Nanobody binding to a cyanobacterial DUF86 protein

The starting design is a 125-residue nanobody that rests all three of its CDR loops against a largely helical patch of its target, a DUF86 domain-containing protein from Cyanophyceae.

Target sequence: MPSREFELRIQDMLTEIEVVEDTVKDLNFETFAQNQQALRVILYGLAVIGEAVAKTIDELETQDSNIPWRQIRGLRNMVIHEYFRVDLVLIWQTIQEDLPMLKESLLHIQNNLRDTK

Starting design: QVQLQESGGGLVQAGGSLRLSCAASGRILLGFDMGWFRKAPGKEREFVAAIAWFDGSTYYADSVKGRFAFSRDNAKNTVYLQMNSLKPEDTAVYYCVANEDFLIEDLIAGRDVYWGQGTQVTVSS

Here is the predicted structure of the unmutated complex.
């Protein structure tokens, strides 16, 4: 039961990461900061990732103890902030520098679950 | 693991000023809600100030309002506590705190926070 729900949450997170990546792939910081629609997609995607982590955090910590899952879980609280009050430099840095590392960890976890079946 | 490094403590005369800083390092994906607590001899730890990561909102204990100012350097994941008009009652070990859940009320209550090692502030009369 945890493995089925856990696998679905991993896929949900991977799906949201890909949406965020697609949303920013042709942007730079200046165009990102002025694109209200992109900002909403990104903030929602990060919050969805945070909620998925919240639902699965005990197993995630078992699967990869090097990822700061508690901080990623905290993203779920980001939806209570208005997008123009969020520090856009920090969001941009997260997308460019940290999101790829998270994606690779999630892919690795997903492959390990398939290999143990 | 998140590490918090305080600096800027020291000895100062009453009415003087100090500036504390705290840098967060380690496995950081985002910033943190950040804050300061203090512990004076014979007293329990008490909340001093906090800053919310997502919007930079600041919060202060009543005993320091108007004298202390909290700010951050977004590029360095570093926060500063400017302490002005210091009183002997401000003498304490000051601890930097960070919360990764982005729930500022938990940080203010000292729940689910990382703690720094502390830096001594001594205000002579």
């Amino acid at each position: 039961m945890p493995s089925r729900e856990f696998e679905l949450r991993i896929q949900d997170m991977l799906t949201e990461i890909e949406v965020v990546e697609d949303t920013v792939k042709d942007l730079n910081f200046e165009t990102f900061a002025q694109n209200q629609q992109a900002l909403r997609v990104i903030l929602y995607g990060l919050a969805v990732i945070g909620e998925a982590v919240a639902k699965t955090i005990d197993e995630l910590e078992t699967q990869d103890s090097n990822i700061p899952w508690r901080q990623i879980r905290g993203l779920r609280n980001m939806v209570i902030h208005e997008y123009f009050r969020v520090d856009l430099v920090l969001i941009w840095q997260t997308i460019q520098e940290d999101l790829p590392m998270l994606k690779e960890s999630l892919l690795h976890i997903q492959n390990n679950l398939r290999d143990t079946k | 693991q998140v590490q918090l490094q305080e600096s800027g403590g020291g000895l100062v005369q009453a009415g003087g000023s100090l500036r504390l800083s705290c840098a967060a390092s380690g496995r950081i994906l985002l910033g943190f809600d950040m804050g300061w607590f203090r512990k004076a001899p014979g007293k329990e730890r008490e909340f001093v100030a906090a800053i919310a990561w997502f919007d930079g909102s600041t919060y202060y204990a009543d005993s320091v309002k108007g004298r202390f100012a909290f700010s951050r350097d977004n590029a360095k994941n570093t926060v500063y506590l400017q302490m002005n008009s210091l009183k002997p009652e401000d003498t304490a070990v000051y601890y930097c705190v960070a919360n990764e859940d982005f729930l500022i009320e938990d940080l203010i209550a000292g729940r689910d926070v990382y703690w720094g090692q502390g830096t001594q502030v001594t205000v002579s009369s």

Residues are numbered sequentially along each chain, not by an antibody scheme. CDR1 lies around target Q71, CDR2 reaches target M78, R85 and L90, and CDR3 runs along the target helix from R70 to N77. Every structure and effect on binding here comes from computation, not experiment. Each design is made from, and compared with, the best so far, called the reference.

Is the L30P/D55L design predicted to bind the target more strongly?

Prediction: No, it appears comparable, so the starting design remains the reference. In CDR1, proline keeps the contact with target L75 but loses leucine's contact with T94 and backbone hydrogen bond to Q71. In CDR2, L55 trades a salt bridge with target R85 for packing against target E82 and R85, while binder F54 reaches target L75. These gains and losses may cancel.

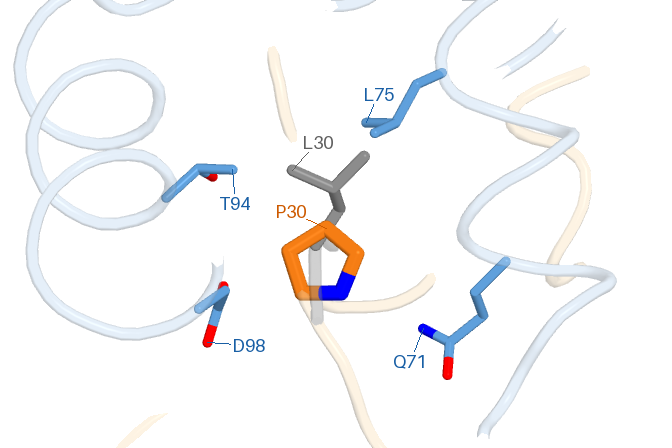
L30P is shown with the old side chain gray, the new one orange, and target Q71, L75, T94 and D98 blue. Here and below, any dashes link polar atoms that lie close in one sampled model; a bond that most other predictions lack is treated as absent in the text.

Does D101N/F102G damage the interface?

Prediction: Yes, binding likely suffers. In the reference's CDR3, D101 forms a salt bridge with target R73 and a backbone hydrogen bond to target N77, and F102 covers target G74. The new design cannot be placed reliably on the target. Losing the charge, losing the ring or loosening the loop with glycine could each be responsible.

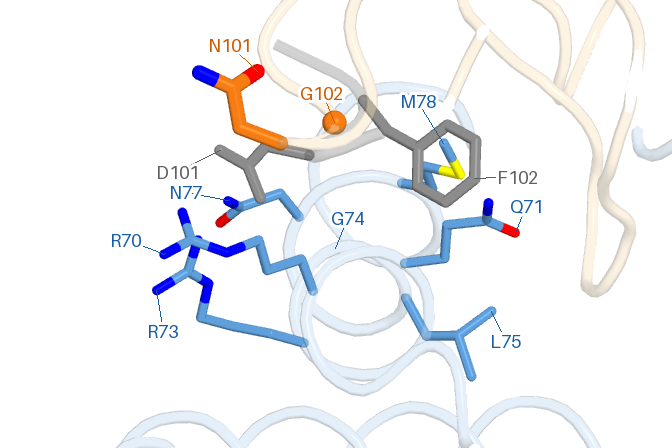
D101N/F102G is shown with target R70, R73, G74 and N77.

Where does D101F/F102L stand relative to the reference?

Prediction: Behind the reference. Both CDR3 positions are now hydrophobic, and no dependable binding arrangement emerges. Phenylalanine cannot replace the salt bridge to target R73, and leucine may cover target G74 less well than a flat ring, but the two effects cannot be separated.

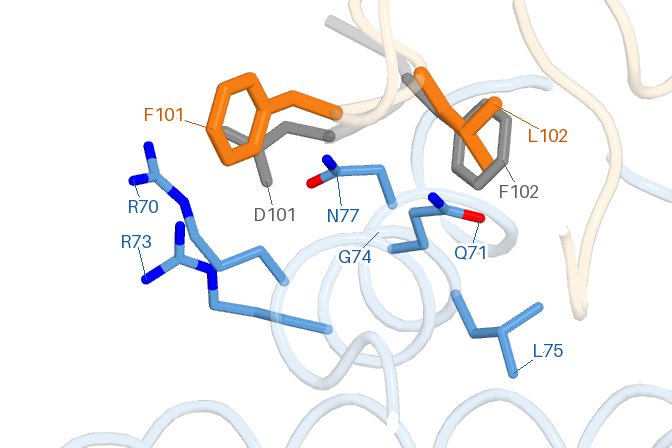
D101F/F102L is shown with target R73, G74, L75 and N77.

Should the R27F design bind worse than the reference?

Prediction: No, it is expected to bind about as well, and it is not kept. R27 in CDR1 hydrogen-bonds to the backbone of target S65 and leans on target N66, whereas phenylalanine only grazes target N66, P68 and Q71. New contacts from binder L29 to target M101 and binder L30 to target D98 may compensate.

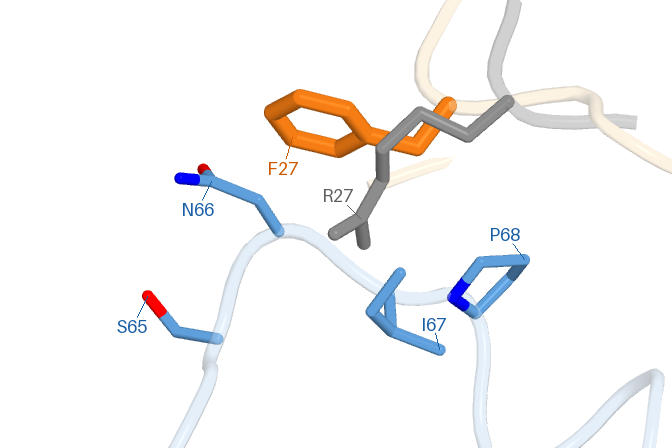
R27F is shown with target S65, N66, I67 and P68.

Is F54V/F102L predicted to strengthen binding?

Prediction: No, it appears to bind more weakly. In the reference, F54 of CDR2 rests against target M78 and H81 and shares a backbone hydrogen bond with target D87, while F102 covers target G74. With both rings replaced, the binder's position is uncertain. Smaller side chains may leave either site underfilled.

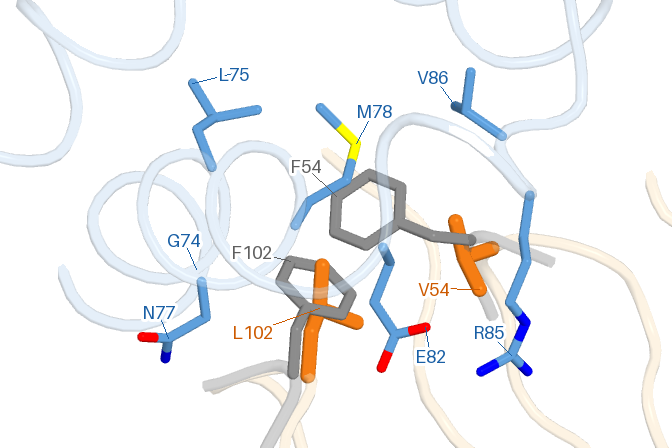
F54V/F102L is shown with target G74, L75, M78 and V86.

Does W53I harm the interface?

Prediction: No, binding likely holds, and the reference is unchanged. Isoleucine meets target L90 just as tryptophan does, suggesting that this CDR2 contact does not require a large ring. Binder L30 loses its backbone hydrogen bond to target Q71, while binder L29, F54 and L103 gain contacts with target Q71, E82 and H81, respectively.

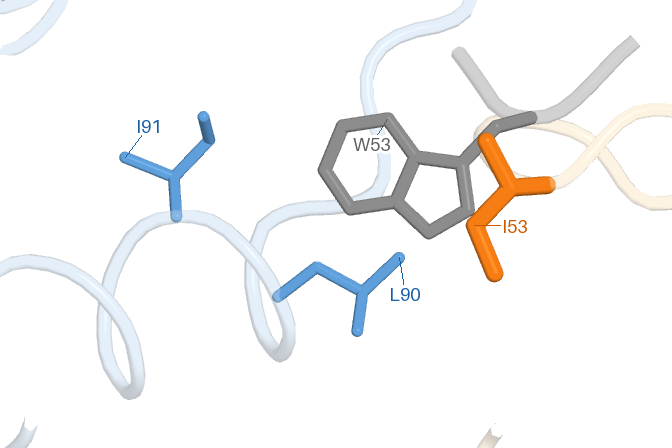
W53I is shown with target L90 and I91.

How does F32L compare with the reference?

Prediction: Level with the reference, which stays. F32 in CDR1 lies against target Q71, but leucine makes no lasting contact with the target. The ring's contact therefore seems to contribute little.

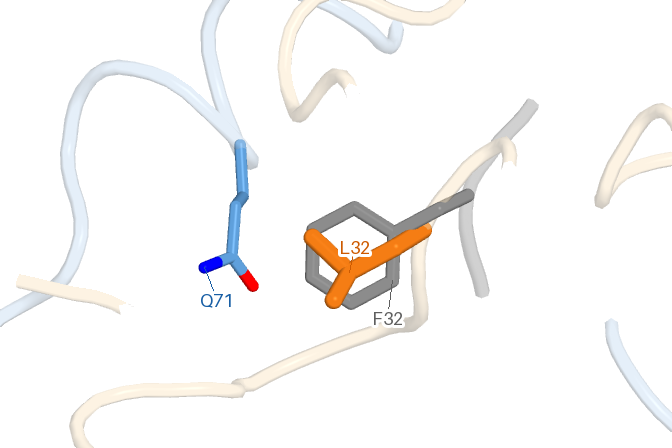
F32L is shown beside target Q71.

In choosing designs to keep, should we expect G31N/F54Y to bind worse?

Prediction: Yes, worse than the reference. G31 in CDR1 makes a backbone hydrogen bond to target Q71, and F54 sits against target M78 and H81. Asparagine adds a side chain where there was none, and tyrosine adds a hydroxyl. The modelled complex is too uncertain to show which addition is unwelcome.

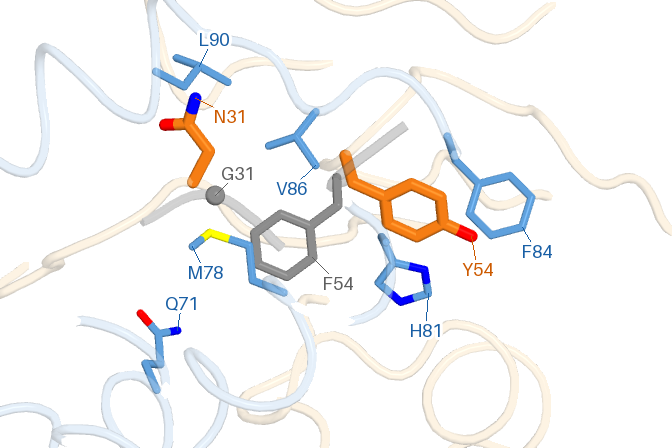
G31N/F54Y is shown with target Q71, M78, H81 and L90.

Is the F32R design predicted to bind more tightly?

Prediction: No, it appears to bind more weakly. Arginine replaces the ring beside target Q71, and the binder finds no clear placement. Since leucine gives up that contact without apparent cost, the trouble probably lies in arginine's charge or length, perhaps because this target helix already carries R70 and R73.

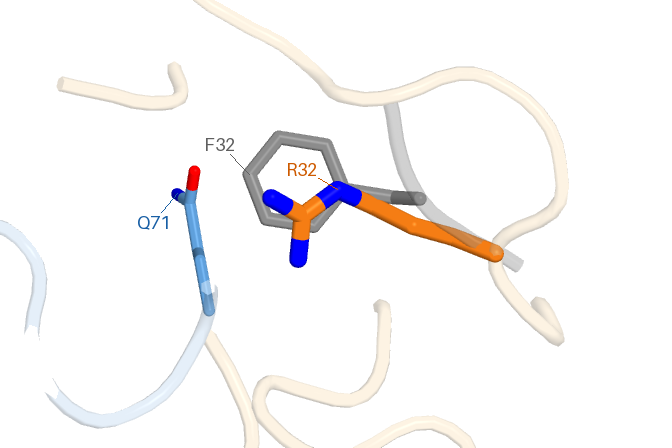
F32R is shown beside target Q71.

Does G31Q damage the interface?

Prediction: Yes, binding likely suffers. No trustworthy arrangement is available to inspect, but glycine may allow the close approach or backbone shape needed for its hydrogen bond to target Q71. That would also fit the result for G31N/F54Y.

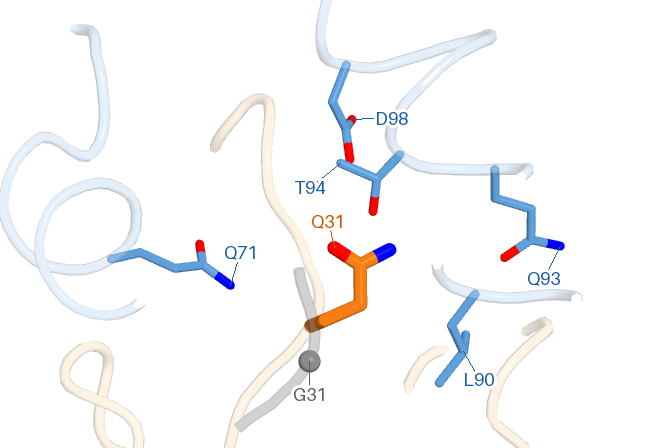
G31Q is shown with target Q71, L90, T94 and D98.

Where does R27S/D101W stand against the reference?

Prediction: Behind the reference, with its position on the target unresolved. Serine shortens the side chain that reaches target S65 and N66, and tryptophan removes the charge paired with target R73. Position 27 tolerates phenylalanine, while every design so far lacking the acid at 101 falls behind, so D101W is the likelier cause, though it is not tested alone.

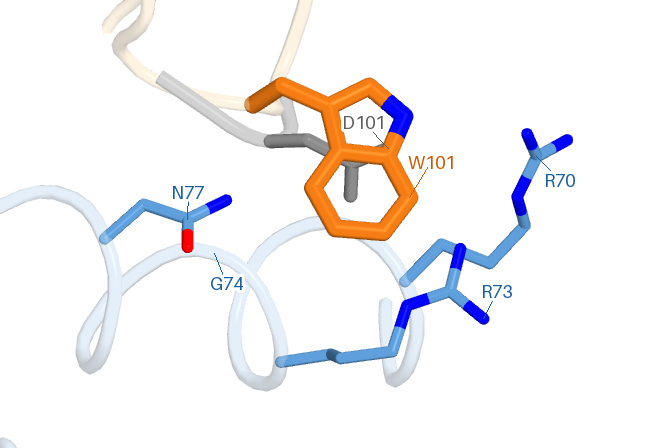
D101W is shown with target R70, R73, G74 and N77.

Should W53F/F54Y bind worse than the reference?

Prediction: No, it is expected to bind far better, and it becomes the reference. F53 keeps the contact with target L90. Y54 retains target M78 and the backbone bond to target D87, leaves target H81, and now nestles among target L75, V86, L90 and I91, with a hydrogen bond to target T94. Binder L29 and L30 also gain contacts with target M101 and D98.

Tyrosine seems suited to this hydrophobic pocket because its hydroxyl finds a polar partner there. The smaller ring at 53 may help it settle, so neither change earns sole credit. The earlier G31N/F54Y setback now points more toward G31N.

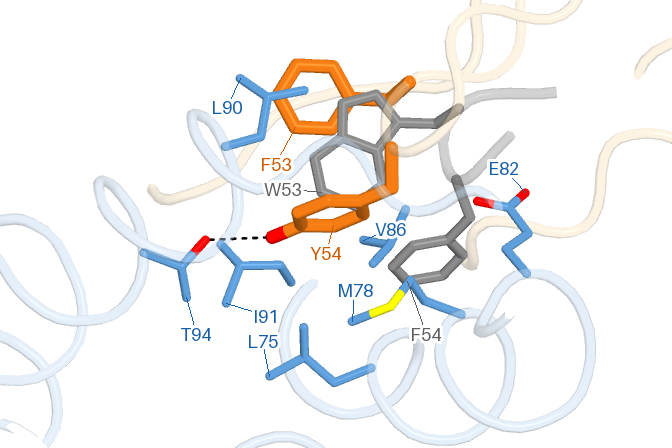
W53F/F54Y is shown with target L75, M78, L90, I91 and T94.

Is F32N/E100Y predicted to bind more strongly than this new reference?

Prediction: No, it appears to bind far more weakly. Binder F32 and E100 both touch target Q71 in the reference, and E100 also lies against target R70. The new design has no reliable placement. Exchanging an acid for a bulky ring beside arginine may be costly, as may making position 32 polar.

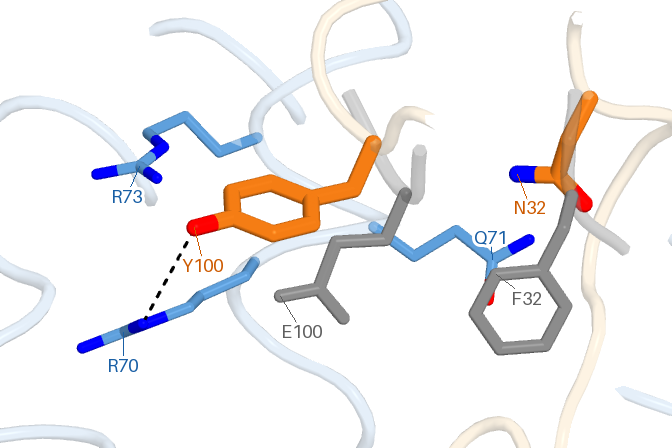
F32N/E100Y is shown with target R70, Q71 and R73.

Does L30I/D101E harm the interface?

Prediction: No, it likely benefits binding greatly, and both changes join the reference. I30 keeps leucine's contacts with target Q71, L75 and D98. E101 preserves the bonds to target R73 and N77 and adds packing and a salt bridge with target R70. Binder F102 gains contact with target Q71 as binder F32 and E100 lose it. Glutamate's longer reach to both arginines is a plausible explanation, although a contribution from isoleucine cannot be excluded.

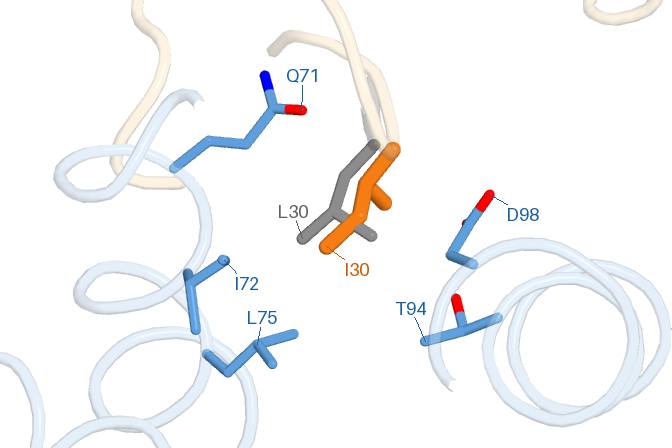
L30I is shown with target Q71, I72, L75, T94 and D98.

Where does D55S stand relative to the reference?

Prediction: Ahead of the reference, which it replaces. By this stage, binder D55 touches target R85 without a salt bridge and sits near the like-charged target E82. Serine keeps the R85 contact and hydrogen-bonds to E82 through both backbone and side chain. Replacing repulsion with hydrogen bonds probably explains the gain. D55L also removes the charge, but it offers no hydroxyl and is tried only with L30P in the starting design.

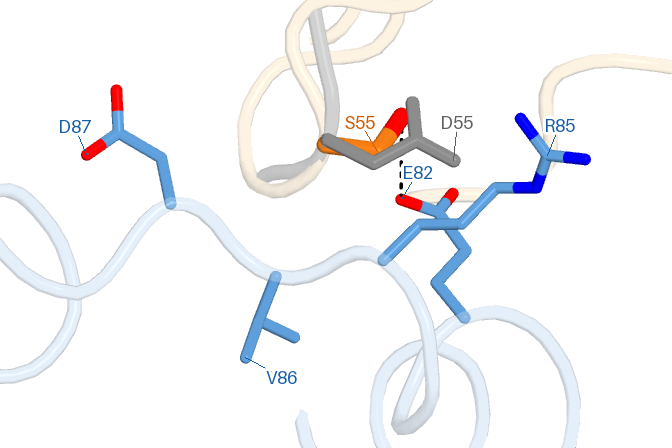
D55S is shown with target E82, R85, V86 and D87.

Should we expect L29Q/Y54L to bind worse than the reference?

Prediction: Yes, far worse, so it is set aside. L29 in CDR1 packs against target P68, I72, D98 and M101 and makes a backbone hydrogen bond to target Q71, whereas glutamine merely brushes this area. L54 keeps target M78 and the backbone bond to target D87 but loses target L75, L90, I91 and the hydrogen bond to T94. Binder I28 picks up target P68 and M101, apparently without making up the difference. Two largely hydrophobic anchors are disturbed at once, so their shares of the loss are unknown.

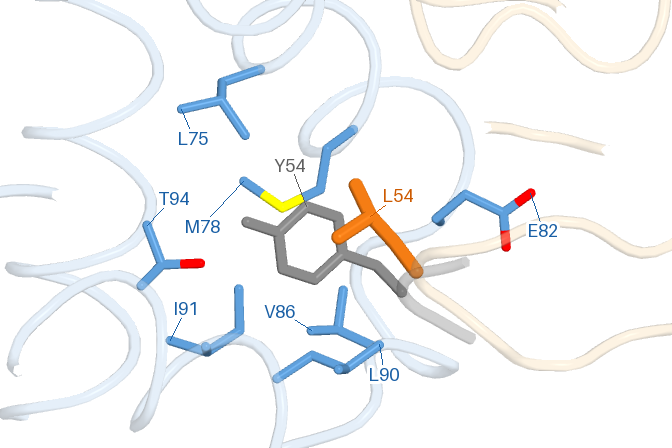
Y54L is shown with target L75, M78, L90, I91 and T94.

The best design overall carries L30I/W53F/F54Y/D55S/D101E. It is predicted to bind far better than the starting design, and its interface is modelled with confidence.

Final design: QVQLQESGGGLVQAGGSLRLSCAASGRILIGFDMGWFRKAPGKEREFVAAIAFYSGSTYYADSVKGRFAFSRDNAKNTVYLQMNSLKPEDTAVYYCVANEEFLIEDLIAGRDVYWGQGTQVTVSS

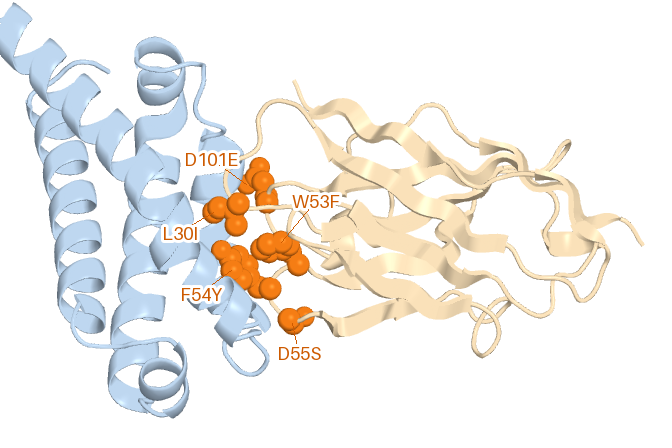
The final complex is shown with the target pale blue, the binder pale orange, and side chains that differ from the start as orange spheres.

The predictions favor a binder that engages this target through all three loops. In CDR1, they favor hydrophobic side chains at 29 and 30, against target P68, I72, L75 and M101, and glycine at 31, with the backbone hydrogen-bonded to target Q71. In CDR2, they favor phenylalanine at 53 together with tyrosine at 54, which fills the hydrophobic pocket and reaches target T94, and a small, neutral hydrogen-bonding residue at 55 beside target E82. In CDR3, they favor glutamates at 100 and 101 facing target R70 and R73, and an aromatic ring at 102 over target G74.

Binder positions 27, 32 and 53 each tolerate a different hydrophobic residue. The clearest things to avoid are a side chain such as glutamine at 31 and arginine at 32. Paired changes also argue against a polar residue at 29, smaller nonaromatic residues at 54 or 102, and removing either CDR3 acid at 100 or 101.